# Reading a minibinder's interface with CheD

The target is the probable chemoreceptor glutamine deamidase CheD from Desulfovibrionaceae: MKGLGHGLPKVFLQTGDCFFGIQPTLVTTVLGSCLAITMHVPQMGVGTICHAFLPDSAEQKMGGHDPQVCRFVDTALQNMLETLDKVGVPRRDLVVKLFGGSTGITMRGVANSSYDIGRRNIEMARKLLHFARLNIEVEDVGGSQGRKLLFHTQTGEIWVKKLNKMDWKKNPALAPVLR

The starting design is a 67-residue minibinder: MDDDDDGYPPGFLERVAELRRLSRAINENRDIPDADEDEEILAAIEYAIQELFGFLTEEQLRELARQ

The binder has three helices. Helix 2 crosses the target's strand residues Phe12, Thr28 and Val30 and reaches the loop at Gly32. Helix 1 meets target Gln14 and the C-terminal region around Leu174, while helix 3 lies against target Phe53 and Leu54, near the charged Asp56 and Arg120.

None of these binders has been made or tested, so all structures and binding effects are predictions. Each step mutates the reference, the best design so far, and is compared with it. Mutated residues always belong to the binder, and their contact partners to the target.

## The charged patch and the central helix

Step 1 is Glu58Ser, in helix 3, where the glutamate rests against target Tyr115 and forms a salt bridge with Arg120. The mutation is disfavored by the calculation. Serine keeps the Tyr115 contact but is short and neutral, so the lost charge pair is the likely cost.

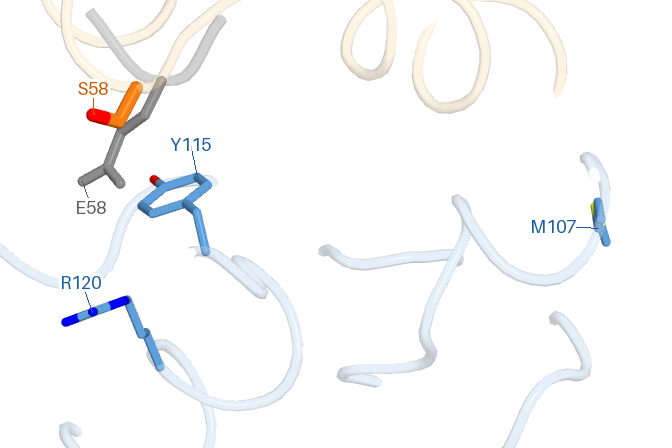
Glu58Ser, with the old side chain gray, the new one orange, and target Met107, Tyr115 and Arg120 blue. The close-ups each come from a single predicted structure, whose polar contacts are dashed; the text counts only contacts that most of the models share.

Step 2 combines Asp36Glu/Gln50Glu/Glu58Lys/Arg62Lys. Binder Asp36, Glu58 and Arg62 pair with target Lys2, Arg120 and Asp56, respectively, while Gln50 hydrogen-bonds to the backbone of target Val30 and Gly32. The modelled interface deteriorates sharply. Glu50 still finds backbone partners, but those salt bridges vanish, and Lys58 puts a positive charge beside target Arg120. Poorer charge matching is a plausible cause, though no mutation is isolated.

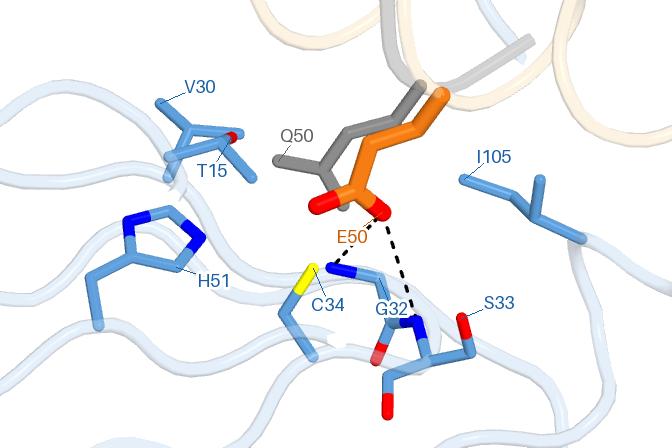
Gln50Glu beside target Val30, Gly32, Ser33 and Cys34.

Step 3, Glu46Phe, changes a helix 2 residue that lies against target Phe12, Gln14 and Val30 and hydrogen-bonds to the Thr15 backbone. The variant is expected to be a weaker binder. The ring keeps much of the packing, but the binder shifts and helix 1 loses contacts around target Leu174. Phenylalanine cannot replace the hydrogen bond, which probably helps position the helix.

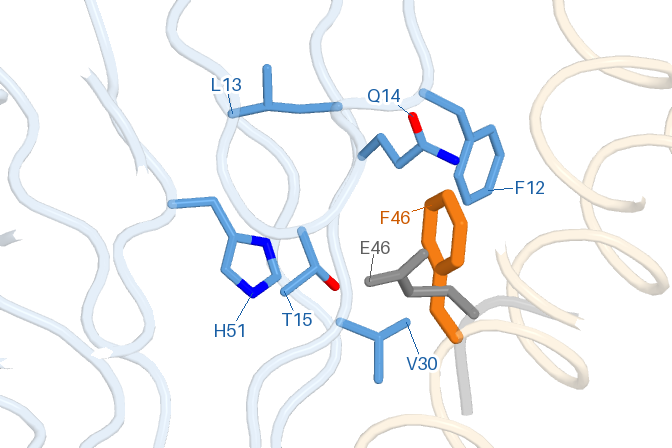
Glu46Phe among target Phe12, Gln14, Thr15 and Val30.

Step 4 is Thr57Trp, in the loop before helix 3, where threonine has no lasting target contact. By the model, this variant is far less likely to bind. No reliable placement on the target emerges, so there are no contacts to explain it. Perhaps the bulky indole cannot fit this turn.

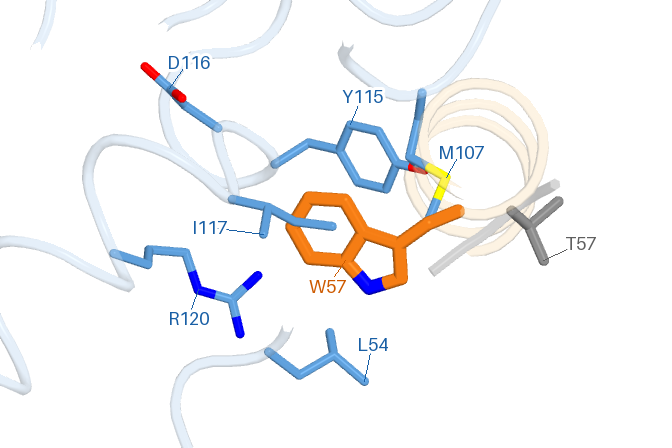
Thr57Trp laid onto the reference pose, near target Met107, Tyr115 and Ile117.

Step 5, Ala44Ser, alters a helix 2 residue that only grazes target Met166, Trp168 and Leu174. The calculation is essentially indifferent. Serine brushes the same residues, suggesting room for a hydroxyl but little use for it. The starting design remains the reference.

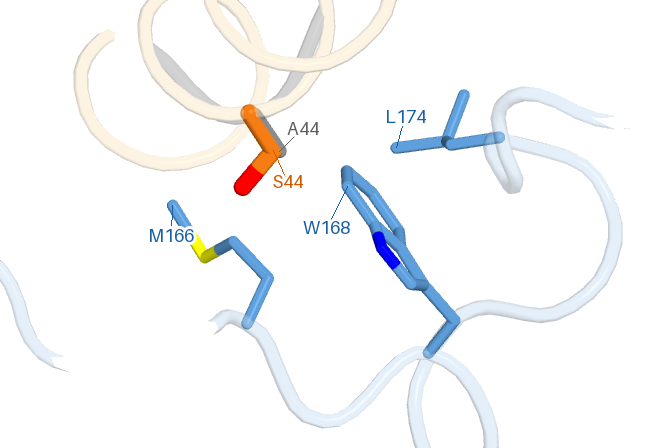
Ala44Ser near target Met166, Trp168 and Leu174.

## The strand surface and the target's C-terminal region

Step 6 is Leu19Thr/Glu46Phe/Leu56Ala/Arg66Val. Binder Leu19 touches target Leu174, Glu46 bonds to target Thr15, Leu56 has no stable partner, and Arg66 bonds through its backbone to target Gln68. The combination underperforms badly in silico. Val66 keeps its backbone bond, but Thr19 loses contact, Phe46 loses the Thr15 bond, and the pose shifts. The drop exceeds that of Glu46Phe alone, so the other mutations probably add harm.

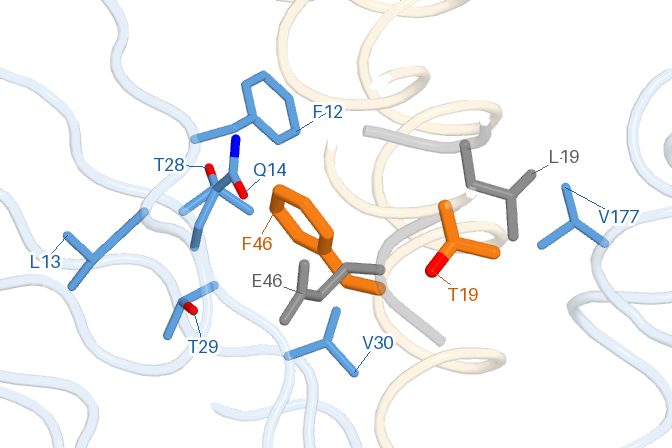
Glu46Phe and Leu19Thr with target Phe12, Gln14, Val30 and Val177.

Step 7 makes Glu40Ile/Ile45Glu/Ala48Val/Arg62Lys. Glu40 has no regular partner, Ile45 touches target Leu174, Ala48 meets target Trp168 and Pro176, and Arg62 pairs with target Asp56. The calculation strongly disfavors the set. The binder docks differently, with Ile40 against target Leu174, Glu45 bonded to target Thr15 and His51, and Val48 and Lys62 disengaged. Swapping charged and nonpolar positions may have changed which face of helix 2 suits the target.

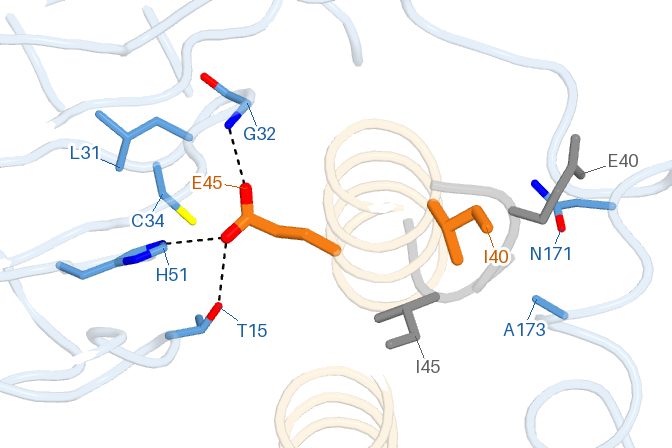
Ile45Glu and Glu40Ile, with the old binder laid onto the new pose, near target Thr15, His51 and Asn171.

Step 8 is Pro10Ser/Asn27Tyr/Leu42Tyr/Gly54Ser. Leu42 sits against target Phe12, and the other three only skim the target. The modelled interface deteriorates. Tyr42 still meets Phe12 and salt bridges appear elsewhere, but hydrogen bonds to target Gln14 and Thr28 disappear. These mixed changes single out no cause.

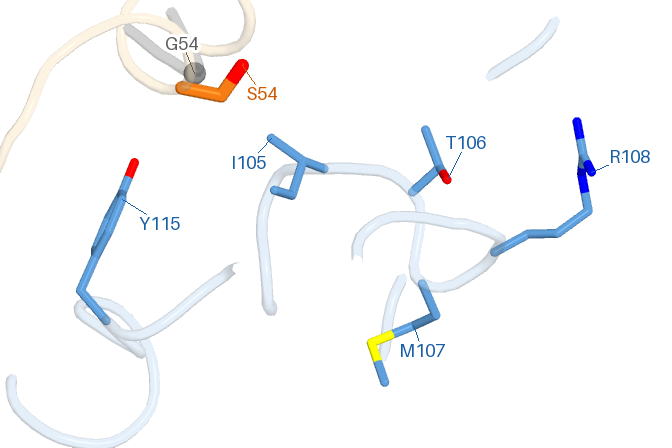
Gly54Ser near target Ile105, Thr106, Arg108 and Tyr115.

Step 9, Leu42Ile, changes only that helix 2 neighbor of target Phe12. The variant outperforms the reference in silico and replaces it. Isoleucine touches the same ring, but the pose shifts: binder Ser23 gains a backbone hydrogen bond to target Gln14 and Leu19 reaches target Val177, while binder Arg15 loses hydrogen bonds. Branching nearer the backbone may seat the helix better, though the local contacts do not explain the gain.

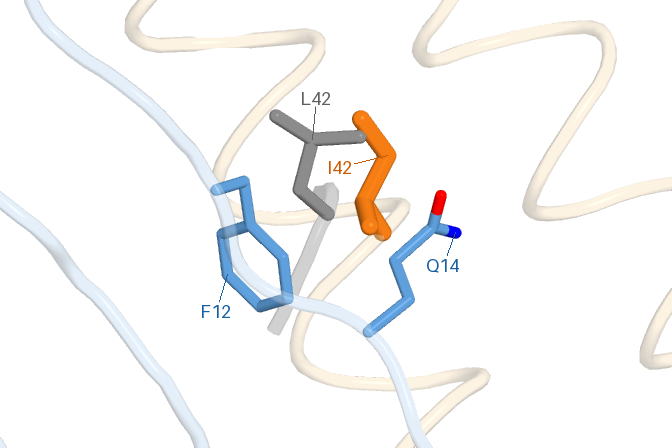
Leu42Ile beside target Phe12 and Gln14.

Step 10 adds Ala43Glu at the adjacent position, which also touches target Phe12. Predicted binding is about unchanged, and the mutation is not kept. Glutamate reaches target Val30 and forms a salt bridge with Lys148. The cost of stripping water from the charges may offset their attraction.

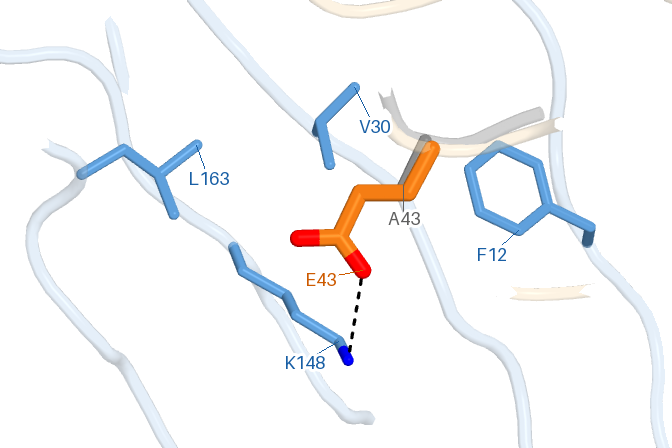
Ala43Glu with target Phe12, Val30 and Lys148.

## The loops and strands around helices 1 and 2

Step 11 is Arg30Pro/Glu39Asp/Gln50Glu/Arg66Glu. Arg30 grazes target Phe12, Glu39 touches that ring and pairs with target Lys148, Gln50 bonds to the target backbone at Val30, Gly32 and Cys34, and Arg66 bonds to target Gln68. The model rates this variant less likely to bind. Positions 30, 39 and 66 largely disengage. Glu50 gains bonds to target Thr15 and His51 but loses those to Val30 and Cys34. Aspartate's short reach and the loss of glutamine's hydrogen-bond donor may both matter.

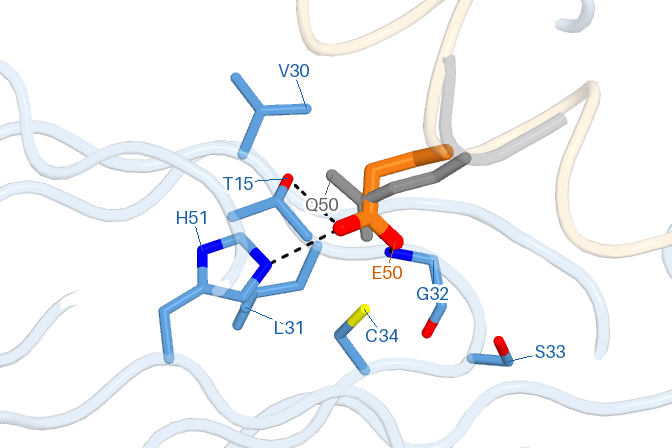
Gln50Glu among target Thr15, Gly32, Cys34 and His51.

Step 12 makes Ser23Leu/Ala25Glu/Glu39Asp/Tyr47Val. Ser23 bonds to target Gln14, Ala25 has no steady partner, Glu39 meets target Phe12 and Lys148, and Tyr47 spans target Val30, Gly146, Leu163 and Met166. A much weaker binder is expected. The pose shifts, and although Asp39 keeps the salt bridge, Leu23 loses the hydrogen bonds and Val47 reaches only target Met166 and Trp168. Losing tyrosine's broad coverage plausibly contributes.

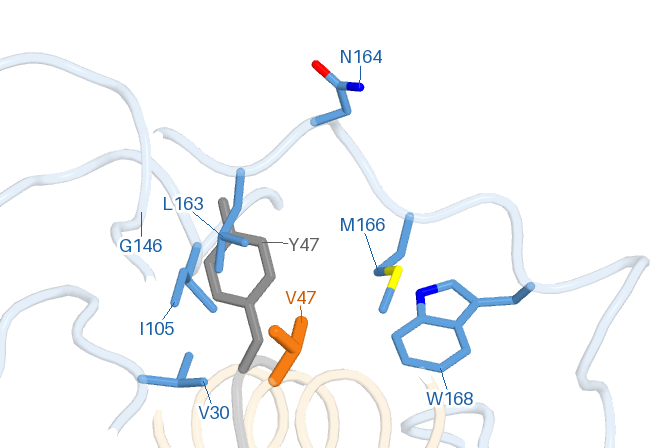
Tyr47Val with target Val30, Leu163, Met166 and Trp168.

Step 13 is Leu19Val/Arg24Lys/Asn27Gln/Thr57Val. In this reference, Leu19 touches target Val177, Arg24 pairs with target Asp17, Asn27 bonds to target Phe12 and Gln14, and the Thr57 backbone bonds to target Ser114. The set is heavily disfavored by the calculation. It yields no trustworthy complex, leaving the cause open. Both Thr57 variants end this way, hinting that threonine supports the loop.

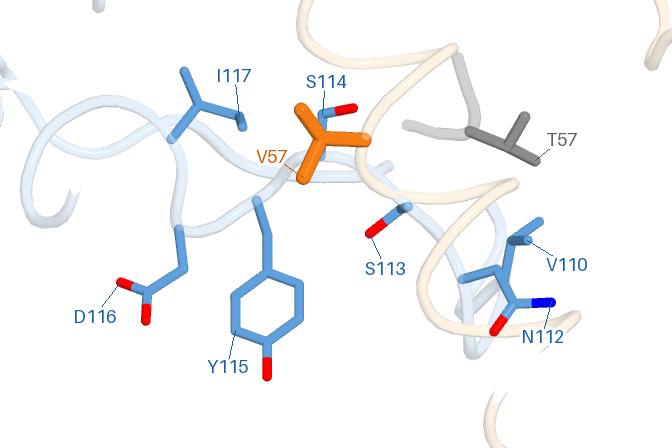
Thr57Val laid onto the reference pose, near target Ser114, Tyr115 and Ile117.

Step 14 combines Val16Thr/Arg20Met/Glu39Phe/Glu51Val. Val16 has no lasting contact, and Arg20 bonds to target Thr15 but lies near the like-charged Arg71. Glu39 meets target Phe12 and Lys148, while Glu51 skims target Lys165 and Met166. The modelled interface improves, and this design becomes the reference.

Phe39 now spreads over target Lys10, Val11, Phe12 and Thr28, and Val51 nestles among target Ile105, Trp168 and Leu174. Met20 makes only light contact but removes a charge near target Arg71, while Thr16 stays unengaged. Added nonpolar packing and reduced repulsion probably outweigh the lost polar bonds, though the credit cannot be divided.

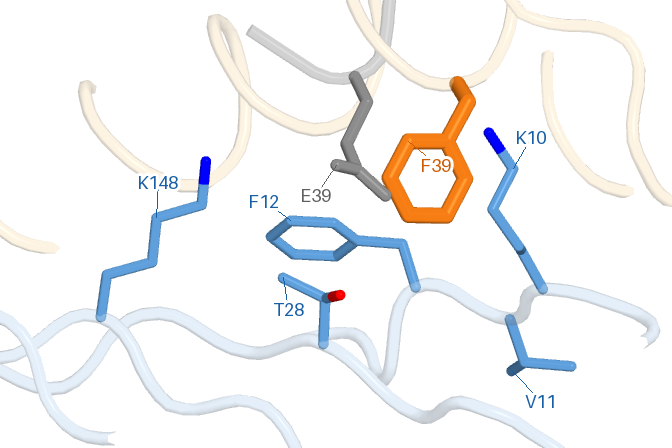
Glu39Phe with target Lys10, Val11, Phe12, Thr28 and Lys148.

## The polar contacts at target Gln14, Arg120 and Lys148

Step 15 is Ser23Ala/Asp34Phe/Glu58Lys/Arg62Ala. Ser23 bonds to target Gln14, Asp34 brushes target Lys10, Glu58 pairs with target Arg120, and Arg62 with target Asp56 and Glu59. The variant underperforms in silico. Ala23 keeps only the backbone bond, Phe34 finds no partner, and Lys58 pairs with target Glu59. That new bridge apparently cannot make up for the polar contacts lost.

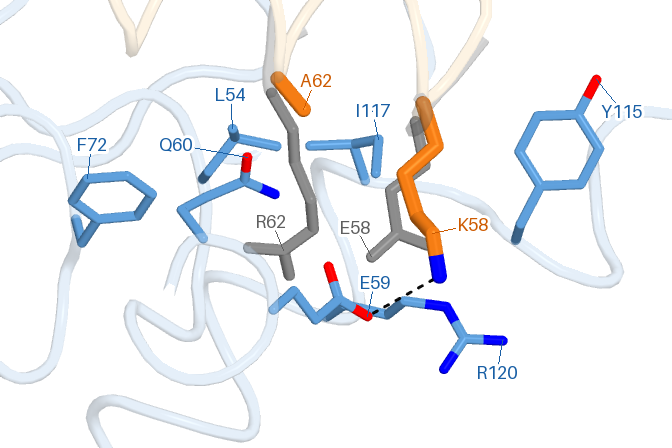
Arg62Ala and Glu58Lys with target Leu54, Glu59, Gln60 and Arg120.

Step 16, Ser23Phe, isolates the helix 1 serine, whose side chain and backbone both bond to target Gln14. Binding is expected to weaken. The ring lies against target Phe12 and Gln14, but those hydrogen bonds are gone, suggesting that this spot suits a small polar group better than added bulk.

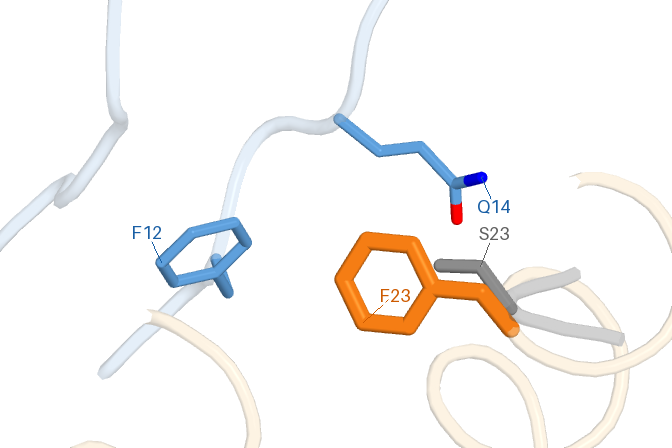
Ser23Phe beside target Phe12 and Gln14.

Step 17 applies Ala43Glu to the current reference, where alanine still touches target Phe12. The modelled interface is about as good as before, so the reference stands. The bridge to target Lys148 forms again, and it seems to add little even with binder Glu39 gone.

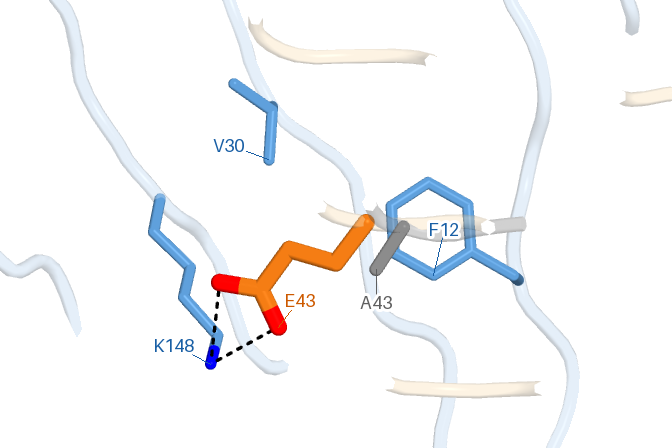
Ala43Glu near target Phe12, Val30 and Lys148.

## The whole interface

The best design comes from step 14 and carries Val16Thr/Arg20Met/Glu39Phe/Leu42Ile/Glu51Val. It is favored over the start, and its interface is confidently predicted.

Its sequence is: MDDDDDGYPPGFLERTAELMRLSRAINENRDIPDADEDFEIIAAIEYAIQVLFGFLTEEQLRELARQ

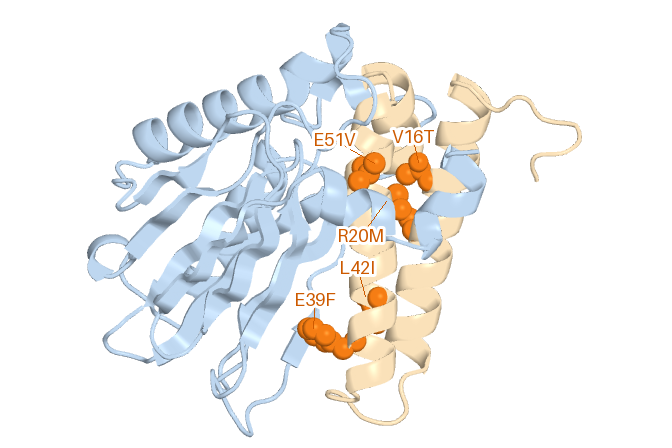
The final complex, with the target pale blue, the binder pale orange, and side chains that differ from the start as orange spheres.

The predictions favor nonpolar packing along binder helix 2: phenylalanine at 39 and isoleucine at 42 against target Phe12, and tyrosine at 47 and valine at 51 toward target Ile105 and Trp168. Of these, only Ile42 shows its benefit in isolation.

They also favor keeping the binder's hydrogen-bonding residues: Ser23 at target Gln14, Glu46 at target Thr15 and, less certainly, Gln50 at the target's Gly32 loop. On helix 3, they prefer an acid at 58 facing target Arg120 and, judging from combined mutations, arginine at 62 facing target Asp56 and Glu59.

The calculations argue against phenylalanine at 23 or 46, bulk at 57, and probably swapping the charged and nonpolar positions of helix 2. An extra salt bridge from position 43 brings no predicted gain, so a new contact should always be weighed against what it costs.